The target is the putative lyase MJ0807 from Methanocaldococcus jannaschii.

Target sequence: MQKTKLRLIFMIIYKEIAKLNKTFPLLNEEKILLGTDGSVTNILEILFEGECRVETINQKIVANTNYREVILKVNNIPLVYAVSKTPFKNIEEENLREEIKRDLLSADIPIGKIIRKHNLETRREIKYIGIAEIDDYLKSLLKTNYSRLPKRTYNIIYKNKVLMEITEIFAVRGKLVKNTYSID

Starting binder sequence: SFMSWLNPRFLRREIRKAVAQIAAARAAEAEAEGEEREKYREKIKILLLRRKSLQRHLAKALAAGDSDDDEEEEEEEE

Computed backbone of the complex, before any changes:
């Protein structure tokens, strides 16, 4: 009977986005990217009409955890800076764990492809929605002049354990070509 | 960011890596001509910005009191 606590623990996405929008006005595409529990890569491909490419900036394993830093690009336009943390201890199947390690260490494989390759039953849980402060390094990587950009952190859950934690900073602002409709 | 996930030991390692990458890129720039030289100049600019960002994060981590862990981890490398 007391299942209400589990539902109240989950973030109410549209309320969190509306709250952020009051202090940092968001574009519609930014609201969608911040709130999706689906593929960010697919949304970027739809919006920018091209294939999303992953450029790995840095990757290392520290204390049995993979840390990966990437830029997502469509049509050579940098759109997302993402960092991921994969604690291998949370993958109980030894063969799967080693295969995922191998896939991650192969440069430029998107996380979504790794999940599909292994037929993993996963879900995404958004942990945080907010704003990132962008230093000159990130401005150069994302080819943006904005000092503040939308940011989120989410988990990919596999068999009730965190398979991966991902933080994404979205630099789509000012880069989407506006569609012009004739309503004649 | 990635850098905010790193403790001072790993931030120092990333700084050393960036320094080495800058030195290698400067050497390659000196041997290159035309567009290839300009590509290395751009790479060097980004690496200098990365080093500055890493140094800022290291200073922030040390101010938060993480310095003792750094010294213990360095001894284990011997």
């Amino acid at each position: 009977m007391q299942k209400t606590k589990l539902r109240l623990i989950f973030m109410i996405i549209y309320k969190e986005i509306a709250k952020l929008n009051k202090t940092f006005p968001l574009l519609n595409e930014e609201k969608i990217l911040l709130g999706t529990d689906g593929s960010v890569t697919n949304i970027l491909e739809i919006l920018f009409e091209g294939e999303c490419r992953v450029e790995t900036i840095n990757q290392k394993i520290v204390a049995n955890t993979n840390y990966r830093e990437v830029i997502l690009k469509v049509n050579n336009i940098p759109l997302v800076y993402a960092v991921s943390k994969t604690p291998f201890k949370n993958i109980e199947e030894e063969n799967l764990r080693e295969e995922i390690k191998r896939d991650l260490l192969s440069a430029d494989i998107p996380i979504g492809k790794i999940i599909r390759k292994h037929n993993l039953e996963t879900r995404r849980e958004i942990k945080y929605i907010g704003i990132a402060e962008i230093d000159d390094y990130l401005k150069s990587l994302l080819k943006t002049n904005y000092s503040r950009l939308p940011k989120r952190t989410y988990n990919i859950i596999y068999k009730n354990k965190v398979l991966m934690e991902i933080t994404e900073i979205f630099a789509v602002r000012g880069k989407l070509v506006k569609n012009t409709y004739s309503i004649d | 960011s990635f850098m905010s996930w790193l403790n001072p030991r790993f931030l120092r390692r990333e700084i050393r890596k960036a320094v080495a990458q800058i030195a290698a890129a400067r050497a390659a720039e000196a041997e290159a001509e035309g567009e290839e030289r300009e590509k290395y100049r751009e790479k060097i600019k980004i690496l200098l910005l990365r080093r500055k960002s890493l140094q800022r994060h290291l200073a922030k981590a040390l101010a938060a009191g993480d310095s003792d862990d750094d010294e213990e981890e360095e001894e284990e490398e011997e």

Every structure and binding outcome here is computed, not measured.

How would p.Trp5Met, p.Tyr40Trp and p.Leu49Ala change the starting binder's interaction with the target? They are predicted to weaken it, so the starting design remains the parent. Binder Trp5 lies against target Tyr67, Val83, Ser84 and Lys85, and binder Leu49 against target Asp136 and Tyr137, while binder Tyr40 makes no lasting contact. The variant cannot be placed reliably, so the responsible substitution is unclear.

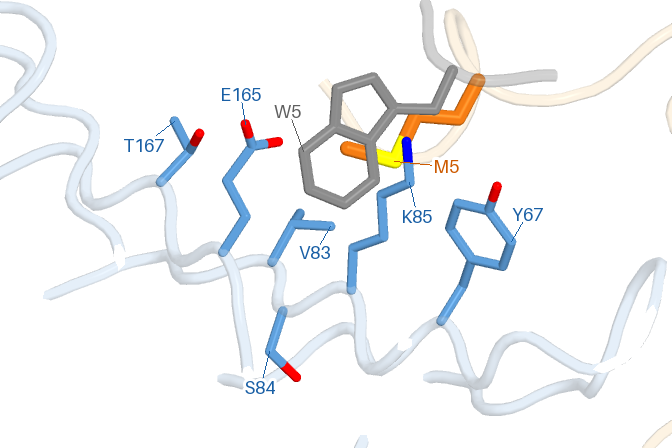
Substitution p.Trp5Met (old side chain gray, new orange), with target residues in blue, including Tyr67, Val83 and Lys85. Dashes in these pictures mark polar contacts in a single prediction; some don't hold up in repeat predictions, and the text doesn't count them.

How does binding shift, if at all, with p.Phe2Tyr, p.Trp5Val and p.Phe10Ile? Predicted binding shifts downward, and the parent stays. Binder Tyr2 keeps phenylalanine's place on target Tyr67, Glu69 and Val83, adding a hydrogen bond to Asn58, and binder position 10 still meets target Val62. Binder Val5 reaches only target Tyr67, suggesting that valine is too short to cover the strand from Val83 to Lys85.

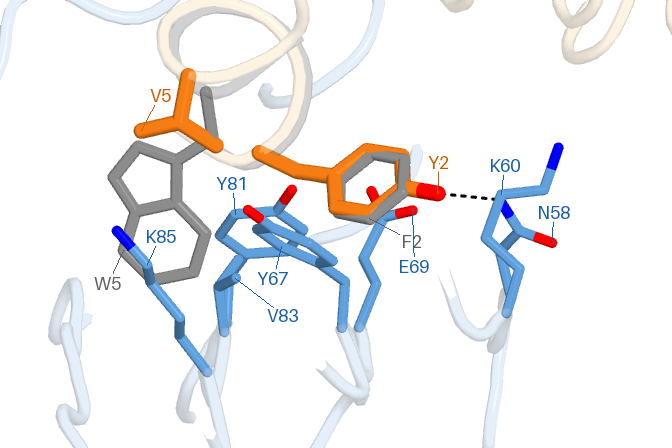
Substitutions p.Phe2Tyr and p.Trp5Val, with target Asn58, Tyr67, Glu69 and Val83.

If p.Arg50Glu went into the binder, would the complex be more or less stable? Far less stable, by prediction, so it is dropped. Arg50, in the binder's second helix, forms a salt bridge with target Glu69 and both hydrogen-bonds to and rests against Tyr137. Glutamate reverses the charge and probably repels Glu69; no dependable binding arrangement emerges.

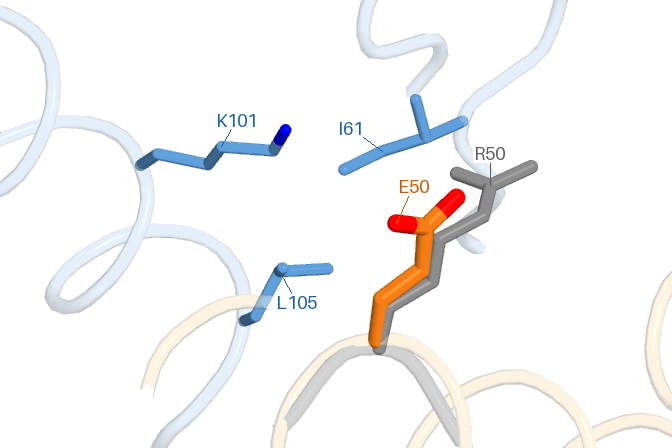
Substitution p.Arg50Glu, with the parent overlaid on the new pose and target Ile61, Lys101 and Leu105.

Does p.Phe2Tyr alone hurt or help binding? It helps in the model, and this variant becomes the parent. The binder repositions, and its loop residue 2 leaves target Lys60, Tyr67, Glu69 and Val83 for Tyr81, Asp135, Leu138 and Ile169. Tyrosine plausibly suits this patch because its ring covers nonpolar side chains while its hydroxyl can supply the new hydrogen bond to Asp135.

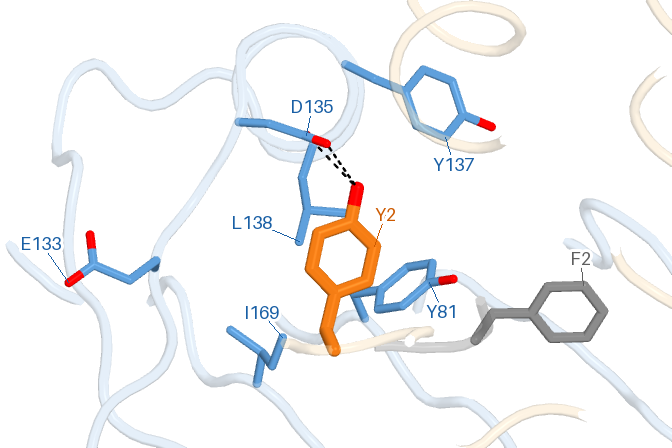
Substitution p.Phe2Tyr, with the parent overlaid on the new pose and target Tyr81, Asp135, Leu138 and Ile169.

Do p.Tyr2Phe, p.Met3Phe and p.Glu78Asp make a better or a worse binder? Neither; predicted binding stays comparable, and the parent is kept. Binder Phe2 loses the hydrogen bond to target Asp135 but retains Tyr81, Leu138 and Ile169. Binder position 3 remains marginal, and Asp78 gives up a salt bridge to target Lys60. Occupying the patch may matter more than the hydrogen bond, though new contacts elsewhere could compensate.

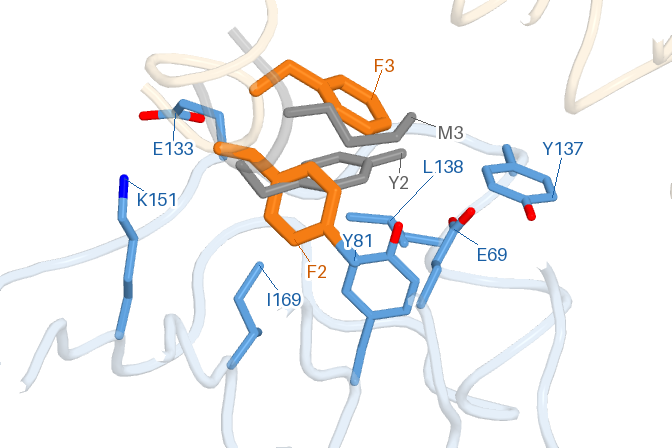
Substitutions p.Tyr2Phe and p.Met3Phe, with target Tyr81, Leu138 and Ile169.

How would p.Arg50Met change the interaction? It is predicted to weaken it greatly, and binder Arg50 stays. Methionine is long but cannot replace arginine's salt bridge to target Glu69 or its hydrogen bond to Tyr137, and the binder's placement becomes uncertain. Since a neutral replacement also fares badly, arginine's charged tip itself seems important.

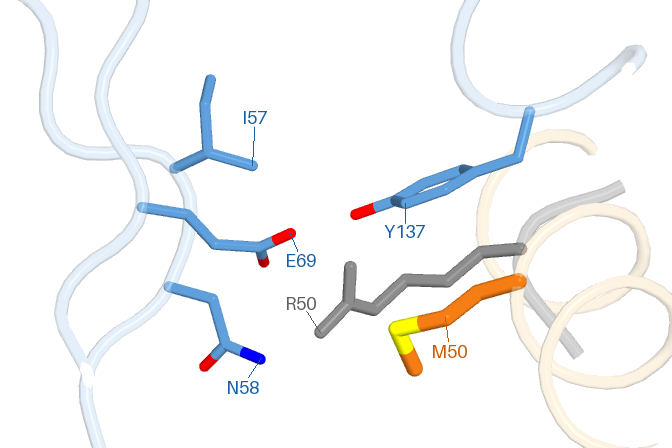
Substitution p.Arg50Met, with target Glu69 and Tyr137.

How does binding shift, if at all, with p.Tyr2Phe, p.Trp5Met and p.Glu78Asp? It shifts downward in the model, leaving the parent in place. Binder Met5 keeps tryptophan's contacts with target Val83 and Lys85, and binder Asp78 still pairs with target Lys60. In this trial, however, binder Phe2 leaves target Leu138 and Ile169 for Glu69 and Val83, which may explain the decline.

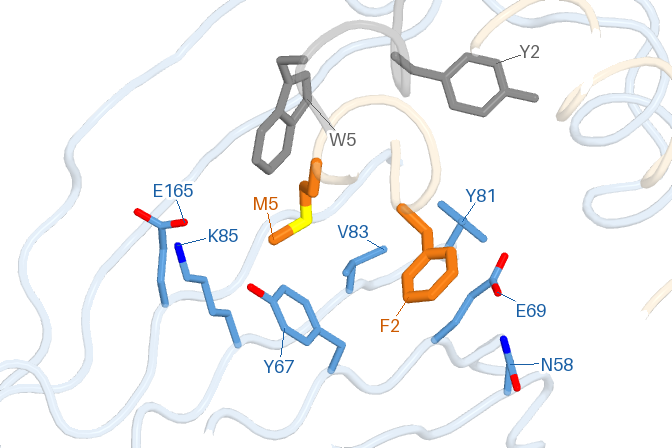
Substitutions p.Tyr2Phe and p.Trp5Met, with the parent overlaid on the new pose and target Glu69, Val83 and Lys85.

With p.Tyr2Ile, p.Met3Asn and p.Asp70Val, would the complex be more or less stable? Less stable, as computed, so none is kept. Binder Ile2 retains target Tyr81 and Ile169 but trades Asp135 and Leu138 for Val83 and Thr167, perhaps lacking the reach of a ring. Binder positions 3 and 70 make little or no contact before or after.

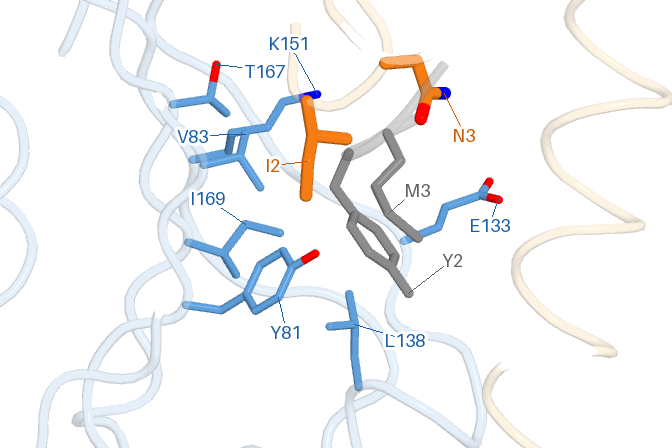
Substitutions p.Tyr2Ile and p.Met3Asn, with target Tyr81, Val83, Thr167 and Ile169.

Do p.Ser1Gln, p.Arg9Tyr and p.Arg13Trp hurt or help? They hurt predicted binding, and the parent stands. Binder Gln1 and Tyr9 lose faint contacts with target Lys151 and Val62, respectively. Binder Trp13 removes a positive charge near target Lys60 but only grazes that residue. The cost may be indirect, since the binder moves and its Tyr2 loses target Ile169.

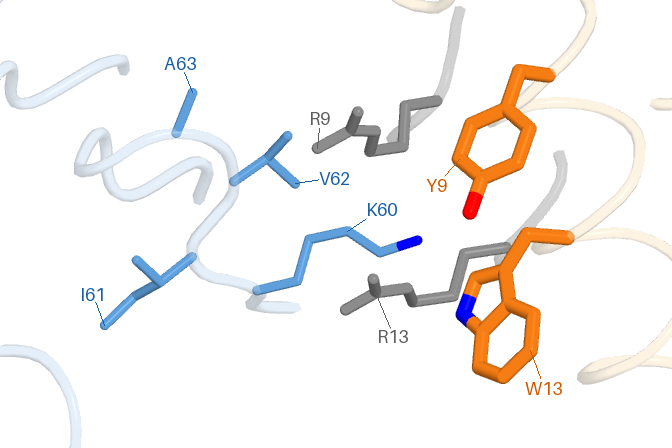
Substitutions p.Arg13Trp and p.Arg9Tyr, with target Lys60 and Val62.

Do p.Ser4Ala, p.Glu14Ser and p.Glu77Asp make a better or a worse binder? A far better one, by prediction, and it becomes the parent. In the binder's first helix, Glu14 hydrogen-bonds to target Asn58 but sits near the similarly negative Glu69. Ser14 keeps the bond without the charge. Binder positions 4 and 77 hardly engage the target, so relief of repulsion is the likeliest cause, although no trial isolates it.

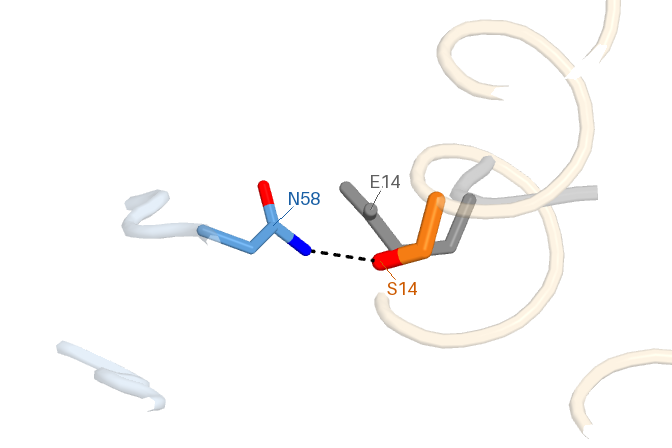
Substitution p.Glu14Ser, with target Asn58.

How would p.Trp5Met, p.Phe10Met and p.Glu78Asp change the interaction? They are predicted to strengthen it slightly, and all three pass into the parent. Binder Met5 keeps target Val83, Lys85 and Glu165 and adds Ser84, Ile166 and Thr167. Binder Met10 retains target Lys60 and Tyr67 but loses Asn58 and Val62, while binder position 78 stays unengaged. A flexible Met5 may fit these strands well, but it also appears in two poorer variants, so any benefit seems to depend on context.

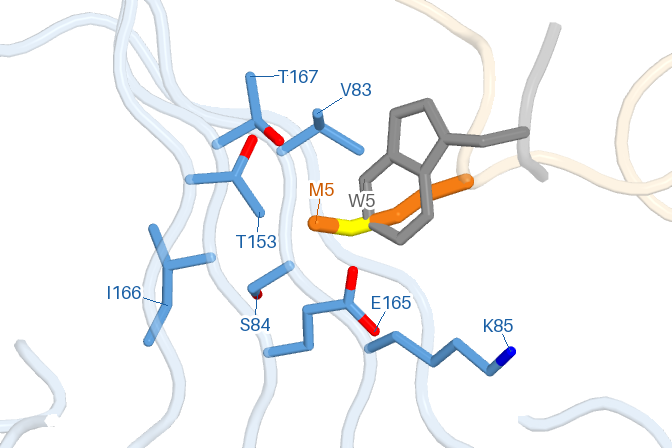
Substitution p.Trp5Met, with target Val83, Lys85, Glu165 and Thr167.

How does binding shift, if at all, with p.Met10Leu, p.Lys17Ser and p.His57Tyr? Modelled binding shifts downward, so the parent is unchanged. Binder Leu10 adds target Val62, binder position 17 switches its hydrogen bond from target Asn58 to Lys60, and binder position 57 still only brushes target Asp135. These contacts do not clearly explain the result, though binder Leu6 also loses target Tyr67 and Val83.

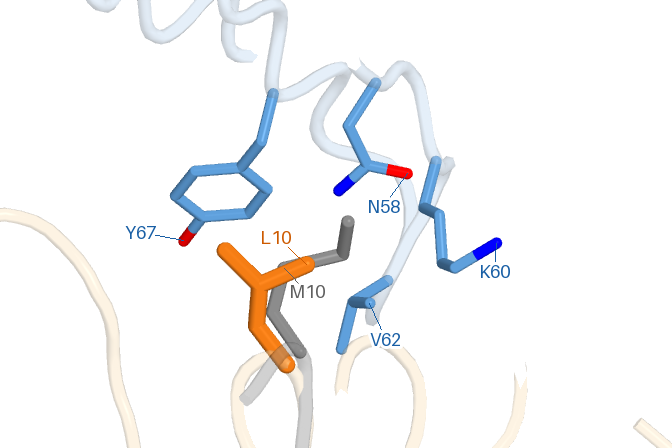
Substitution p.Met10Leu, with target Lys60, Val62 and Tyr67.

If p.Tyr2Phe, p.Asn7Ser and p.Ala20Arg went in, would the complex be more or less stable? Far less stable in the model, and they are discarded. Binder residue 2 abandons its patch for target Glu69 and Val83, binder Ser7 lacks asparagine's hydrogen bond to target Tyr67, and binder position 20 stays out of contact. Binder Met5 also loses strand contacts, suggesting that the whole loop is unseated.

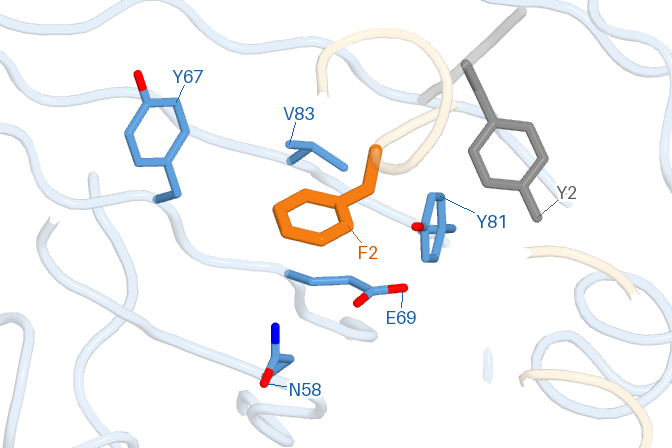
Substitution p.Tyr2Phe, with the parent overlaid on the new pose and target Tyr67, Glu69 and Val83.

Do p.Tyr2Trp, p.Ser14Glu and p.Asp77Glu hurt or help? They hurt predicted binding greatly, and the parent is retained. Binder Glu14 and Glu77 both gain salt bridges to target Lys60, yet binder Trp2, perhaps too bulky for tyrosine's patch, lands on target Glu69 and Val83. Binder Met5 loses target Val83, Ser84 and Glu165. The restored charge at binder position 14 may also contribute.

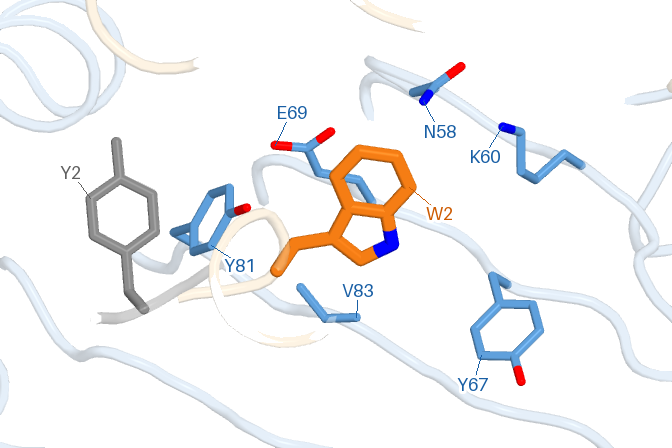
Substitution p.Tyr2Trp, with the parent overlaid on the new pose and target Lys60, Glu69 and Val83.

The best design carries p.Phe2Tyr, p.Ser4Ala, p.Trp5Met, p.Phe10Met, p.Glu14Ser, p.Glu77Asp and p.Glu78Asp. It has a confidently modelled interface and is predicted to bind far better than the start.

Final sequence: SYMAMLNPRMLRRSIRKAVAQIAAARAAEAEAEGEEREKYREKIKILLLRRKSLQRHLAKALAAGDSDDDEEEEEEDD

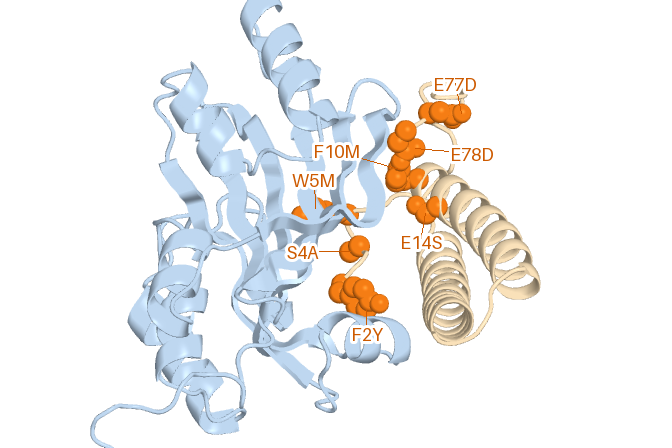
The final complex, with the target pale blue, the binder pale orange and substituted side chains as orange spheres.

The predictions favor arginine at binder position 50, engaging target Glu69 and Tyr137, and tyrosine at binder position 2, seated among target Tyr81, Leu138 and Ile169 and bonded to Asp135. On the less direct evidence of combined substitutions, they favor a small, neutral hydrogen-bonding residue at binder position 14 facing target Asn58, and methionine or tryptophan at binder position 5 across target Val83 and Lys85. They also lean toward keeping binder Leu6 and Asn7 on target Tyr67. They disfavor removing the positive charge at binder position 50, placing an acid near target Glu69, and combinations that pull binder residue 2 off its patch, even when salt bridges form elsewhere.